The binder covers a surface made mostly of loops on a ricin B lectin domain-containing protein. Leucines, a proline, an isoleucine and a strand-borne phenylalanine offer nonpolar surface among polar and charged neighbors.

Target: MSFRPGLYTIASNIEGSERYVSRAPVEDRSLLPKRIWALSSGIQDPSRGIWLIRSIDGYIDLEIRGAHTGVVNLDRSKPFAFLIDVSSEIGWILEPARSPGTFKIKTKDGLRYWQTSGEEEHFGQLIVLAERSDDPRQEFIFRFREDED

Starting design, a four-helix minibinder: MSRYYGLQFLKAAIGVIGFILEDTDDPEAERLLAELEETYEAKRSGEGEYDLDELLDEVLEQVEYHLGEDAREDARELLEEVAEREERERRRR

Predicted starting complex, target first:
Amino acid sequence: MSFRPGLYTIASNIEGSERYVSRAPVEDRSLLPKRIWALSSGIQDPSRGIWLIRSIDGYIDLEIRGAHTGVVNLDRSKPFAFLIDVSSEIGWILEPARSPGTFKIKTKDGLRYWQTSGEEEHFGQLIVLAERSDDPRQEFIFRFREDED
Amino acid sequence: MSRYYGLQFLKAAIGVIGFILEDTDDPEAERLLAELEETYEAKRSGEGEYDLDELLDEVLEQVEYHLGEDAREDARELLEEVAEREERERRRR
């Protein structure tokens, strides 16, 4: 179905608390692909977790702070944000989840889904790719941000 | 022939080996990581000369061995782009 293009926040509900999905607030200065996190509540900044969402050629482009996201052969177990162009697979498919405004995010081949890792690390919980399940960790809240139409 | 390789290239190479070490405890990959880290610190300190083409080849061989040819190509493209951008920045200074 159609998905309104524009600016969004994406959040994961972890133990009753919404966590913004974003790149880490501090990243090394290499140009390597960057990991994506469900940020711990103490370091969340909504203005830095704004995603640009567009529909392109039958898939959904999720862009964060100027970086498109996708899969890279260096590690196909996680989504990554790309700072430079490489042989990477950009784009995702959104699948409606149980609640209005919530979605699962899957790879273009339909086999793997974004999921919070369930383990707390330095910046929060890492986003990984997992087989489809009914685990709430695969359900993400999308909220449109540019609401002055 | 000789390409400029700076600190950003070495940091990126360290990160590429990091992808390998997330999934394996291969002693050769660990040795290469240590060598890259030592080279990074030596270069940061202004010490010596290094055969960074040989280190690049070793990194790419490890990537191919553990992660396959597609990963090797991605790593090559990443590392070469980093080196090119770093060289352009050095020349502007």

All structures and binding effects here are computed, not measured. Each variant is built on and compared with the incumbent, the best design so far.

Problem 1. In binder helix 1, A12 rests on target L32, while E22 forms salt bridges with target R35 and K78 near the like-charged D75. Do A12F and E22L leave the target bound more firmly?

Solution. No, far less firmly, by prediction, and no reliable pose emerges. Phenylalanine may crowd L32, and leucine cannot form salt bridges; either could be responsible.

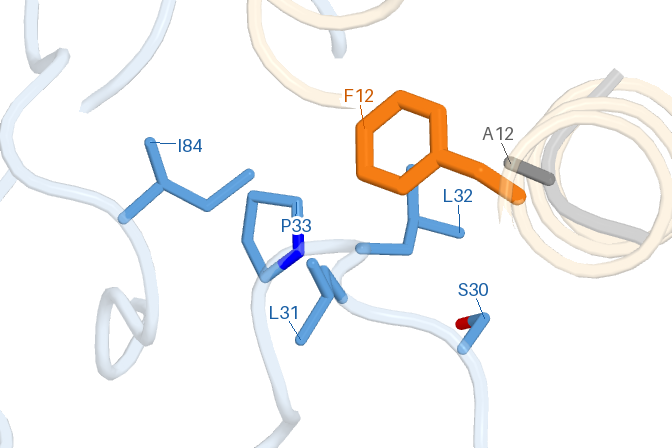
A12F, with the old side chain gray, the new one orange, and target S30, L31, L32, P33 and I84 blue. Each close-up shows one of several predicted models, with close polar atoms joined by dashes; a bond that most other predictions lack is treated as absent in the text.

Problem 2. Binder G15 grazes target L32. In helix 4, E77 hydrogen-bonds to target S87, L78 contacts target P33, I84 and V86, and R85 also meets I84. Are G15W, E77W, L78Y and R85W likely to make the binder stickier?

Solution. No, it is predicted to be much less sticky, with no dependable placement. So much aromatic bulk may keep the helices from seating.

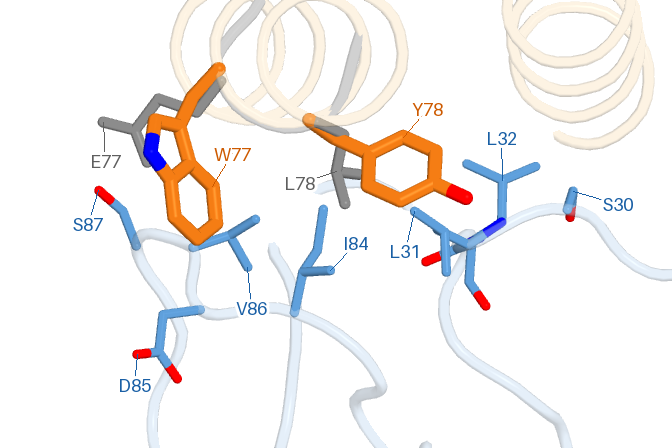
L78Y and E77W with target L32, I84, V86 and S87.

Problem 3. Binder L78 lies against target P33, I84 and V86, and binder V82, a turn away, against target L31. What is the net effect of L78V and V82T?

Solution. A large predicted loss in binding, leaving the pose uncertain. Valine has less reach and threonine adds polarity, so either may spoil the nonpolar fit.

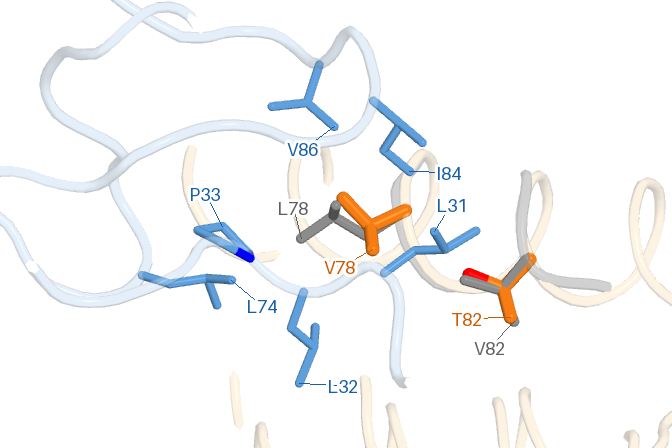
L78V and V82T with target L31, P33, I84 and V86.

Problem 4. Binder K11 leans on target S30, and binder E77 hydrogen-bonds to the backbone and side chain of target S87. Is binding diminished by K11L and E77M?

Solution. No, predicted binding is enhanced, and this variant becomes the incumbent. L11 only brushes S30, as M77 does S87, so the contacts do not explain the gain.

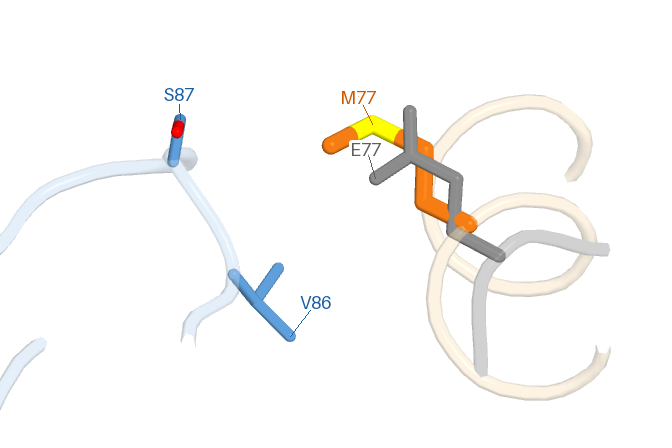
E77M with target V86 and S87.

Problem 5. Binder F19, in helix 1, covers target L74, D75 and F80, while L67, in binder helix 3, also meets L74. Do F19L and L67V give a firmer hold?

Solution. No, the modelled hold is far weaker, with no trustworthy pose. Shrinking both side chains probably leaves a gap around target L74.

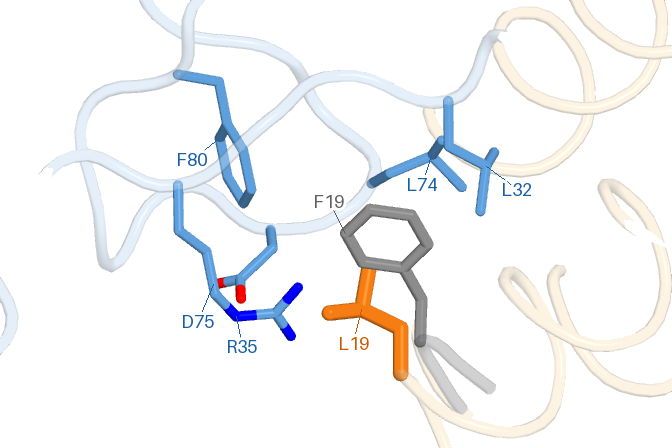
F19L with target L32, L74, D75 and F80.

Problem 6. Binder E37, in helix 2, has no lasting target contact, and V63, in helix 3, just reaches target L74. Are E37R and V63A likely to make the binder stickier?

Solution. Yes, it is predicted to be stickier, and both substitutions carry forward. Neither new residue steadily touches the target, so any benefit is presumably indirect, perhaps through charge or helix packing.

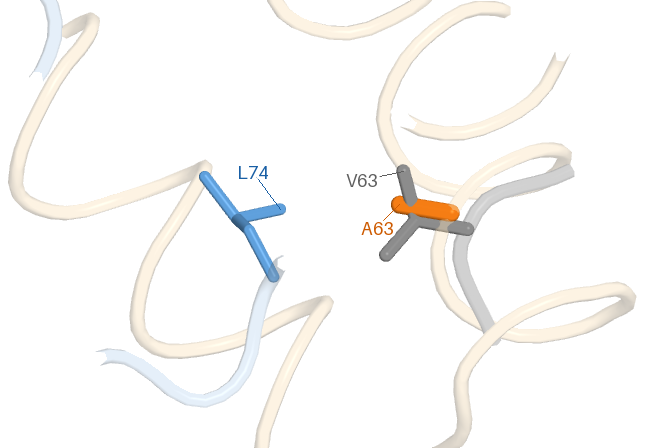
V63A with target L74.

Problem 7. Binder V16 touches target L32, and binder L78 now meets target L32, P33, I84 and V86. Binder D23 and T24, where helix 1 ends, lack steady partners. What is the net effect of V16I, D23N, T24S and L78M?

Solution. A net gain in predicted binding, giving a new incumbent. I16 stays on L32, while N23 and S24 remain unengaged. M78 keeps L32, P33 and I84 but trades V86 for target L74. Flexible methionine may fit this nonpolar patch better, although no substitution is tested alone.

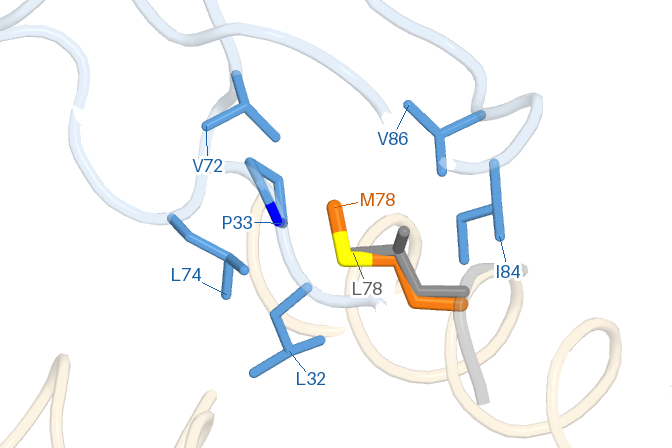
L78M with target L32, P33, L74, I84 and V86.

Problem 8. Binder Q8 hydrogen-bonds to the backbone of target R29, and binder D70 meets target N73. Binder I16 and F19 share target L32, with F19 also covering target L74, D75 and F80. Is binding diminished by Q8N, I16R, F19K and D70N?

Solution. Yes, predicted binding falls sharply, and the placement is unresolved. The likeliest cost is burying positive charges against nonpolar side chains.

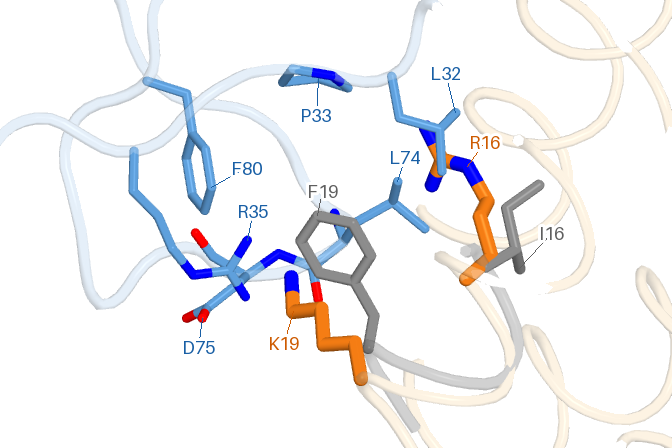
F19K and I16R with target L32, R35, L74 and F80.

Problem 9. Binder L11 now rests against target R29 and S30, and binder E22 pairs with target R35 near D75. Do L11F and E22L leave the target bound more firmly?

Solution. No, far less firmly in the model, which finds no convincing pose. E22L recurs from Problem 1, casting suspicion on the lost salt bridge, though each time a new phenylalanine could also be at fault.

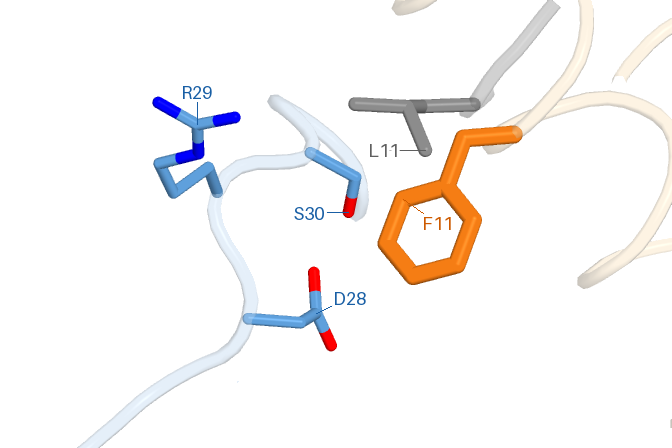
L11F with target D28, R29 and S30.

Problem 10. Binder F19 spans target L32, L74, D75 and F80, and binder E22 forms a salt bridge with target R35. Are F19Y and E22Y likely to make the binder stickier?

Solution. No, it is expected to be far less sticky. Y19 touches and hydrogen-bonds to D75 and L74, the latter through its backbone, but leaves L32 and F80. Y22 has no steady partner. Binder M78 gains target V72, while binder L11 loses target R29 and S30. The new hydrogen bonds apparently cannot repay the lost packing and salt bridge.

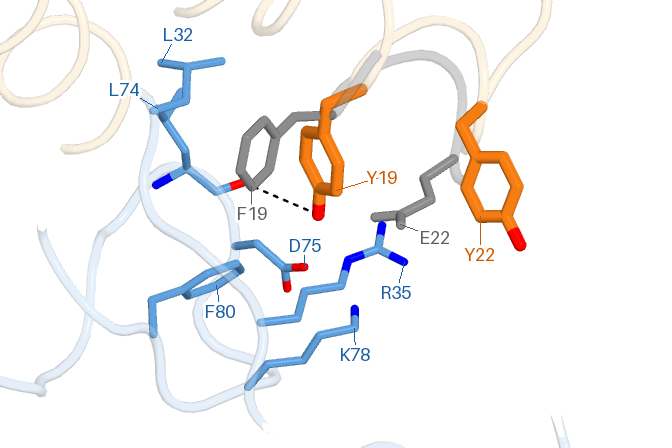
F19Y and E22Y with target L32, R35, L74, D75 and F80.

Problem 11. Neither L56, in binder helix 3, nor R90, in helix 4, steadily touches the target. What is the net effect of L56F and R90H?

Solution. Essentially none is predicted, and the incumbent stays. The new residues are equally unengaged, which probably explains the tie.

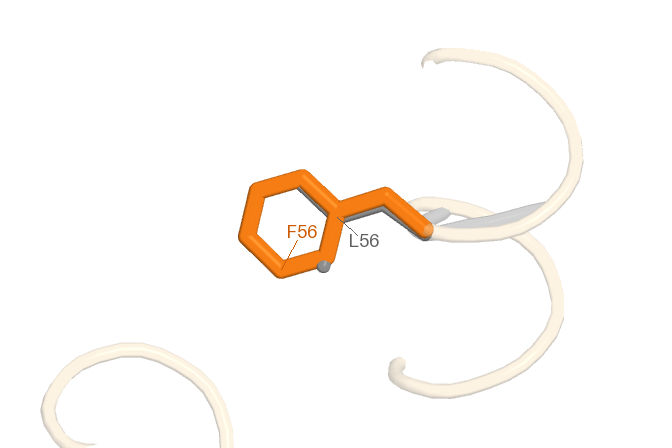
L56F, with no target residue close enough to draw.

Problem 12. Binder G15 and A75 graze target L32 and L74, respectively. Binder F19 covers both of those plus target D75 and F80, and binder R85 meets target I84. Is binding diminished by G15E, F19I, A75P and R85Q?

Solution. Yes, greatly, by prediction, and no credible pose remains. Proline may disrupt helix 4, isoleucine lacks the broad ring, and glutamate puts charge beside a leucine; their effects cannot be separated.

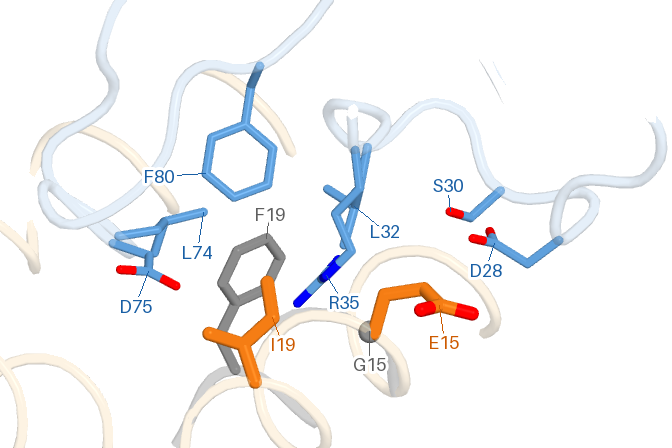
F19I and G15E with target S30, L32, L74 and F80.

Problem 13. The binder's terminal M1 and its helix 4 residue R90 have no persistent target contacts. Do M1R and R90H give a firmer hold?

Solution. No, the computed hold is about as firm, so neither is kept. Both replacements seem to lie outside the interface.

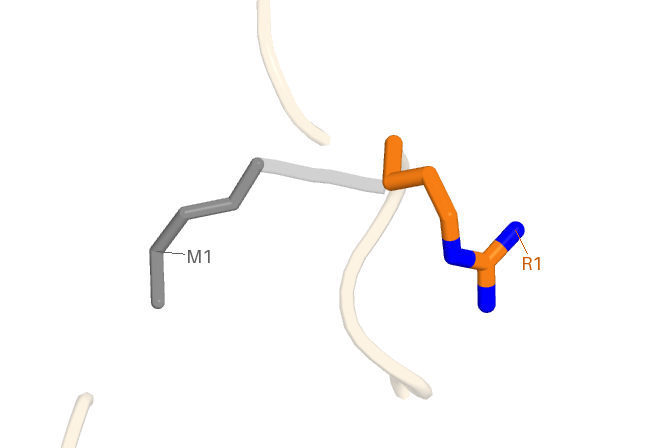
M1R, with no target residue near enough to show.

Problem 14. Binder E30, in helix 2, and L56, in helix 3, lack regular target partners. Are E30K and L56F likely to make the binder stickier?

Solution. No, predicted binding is about unchanged, and the incumbent stands. Neither gains a contact. E30K reverses a charge as E37R does, suggesting that positive charge is no general remedy.

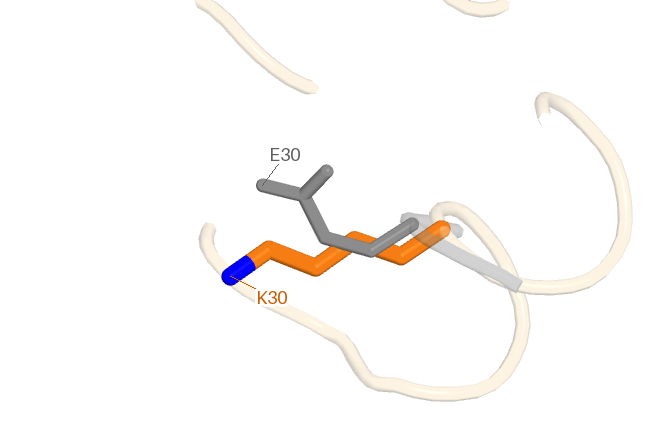
E30K, with no target residue within drawing range.

Problem 15. Binder Y50, in a loop, has no steady target contact, while D70, in helix 4, lies against target N73. What is the net effect of Y50Q and D70N?

Solution. No appreciable effect is predicted, and neither is adopted. N70 still meets N73, so this contact probably does not need a charge.

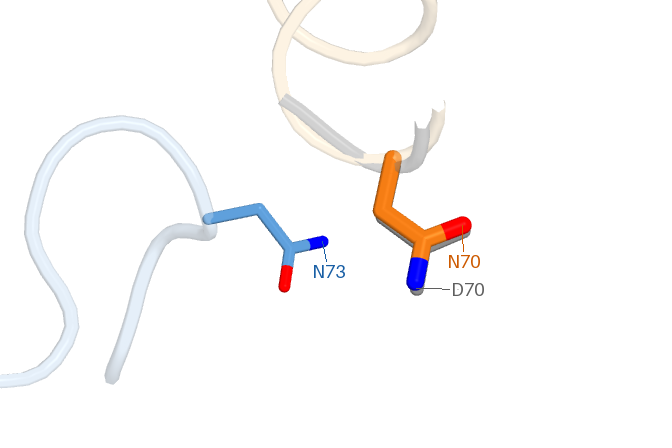
D70N with target N73.

Problem 16. Binder Q8 hydrogen-bonds to the backbone of target R29, and binder D70 touches target N73. Is binding diminished by Q8D and D70N?

Solution. No, modelled binding is about the same, and the incumbent remains. N70 keeps its contact, while the shorter D8 loses the hydrogen bond, which therefore seems dispensable.

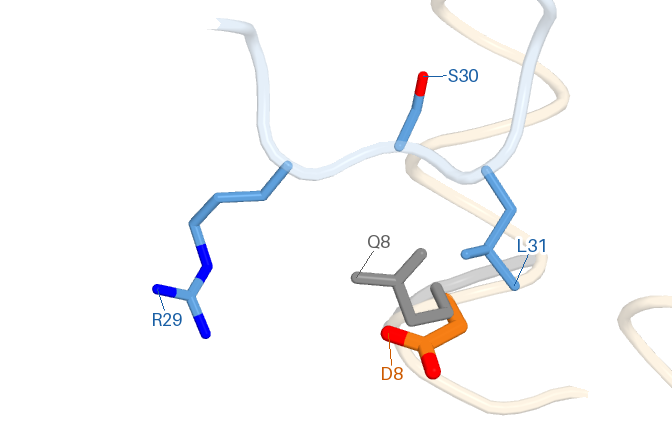
Q8D with target R29, S30 and L31.

The best design is the variant from Problem 7, predicted to bind far better than the start. It carries K11L, V16I, D23N, T24S, E37R, V63A, E77M and L78M.

Final design: MSRYYGLQFLLAAIGIIGFILENSDDPEAERLLAELRETYEAKRSGEGEYDLDELLDEVLEQAEYHLGEDAREDARMMLEEVAEREERERRRR

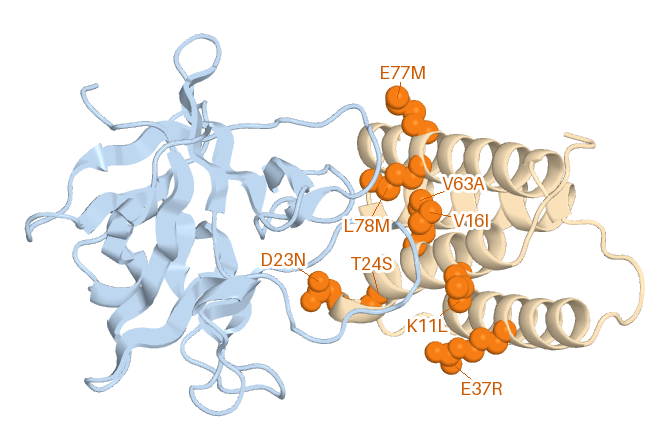
The final complex, with the target pale blue, the binder pale orange, and side chains that differ from the start as orange spheres.

The predictions favor a closely fitted nonpolar face over target L31, L32, P33, L74, F80 and I84. On the binder, that means phenylalanine at 19, a small residue at 12, and aliphatic side chains such as I16, L67, M78 and V82. At the rim, they favor binder L11 and M77 as a pair, and keeping E22 opposite target R35. Binder D74 hydrogen-bonds to target N73 but is never varied, while binder positions 8 and 70 tolerate the polar swaps tried.

Because substitutions come in groups, the warnings are inferences. The predictions disfavor replacing binder F19, shortening its nonpolar contact residues, burying charge against the target's leucines, crowding the interface with aromatic rings, and putting proline in helix 4.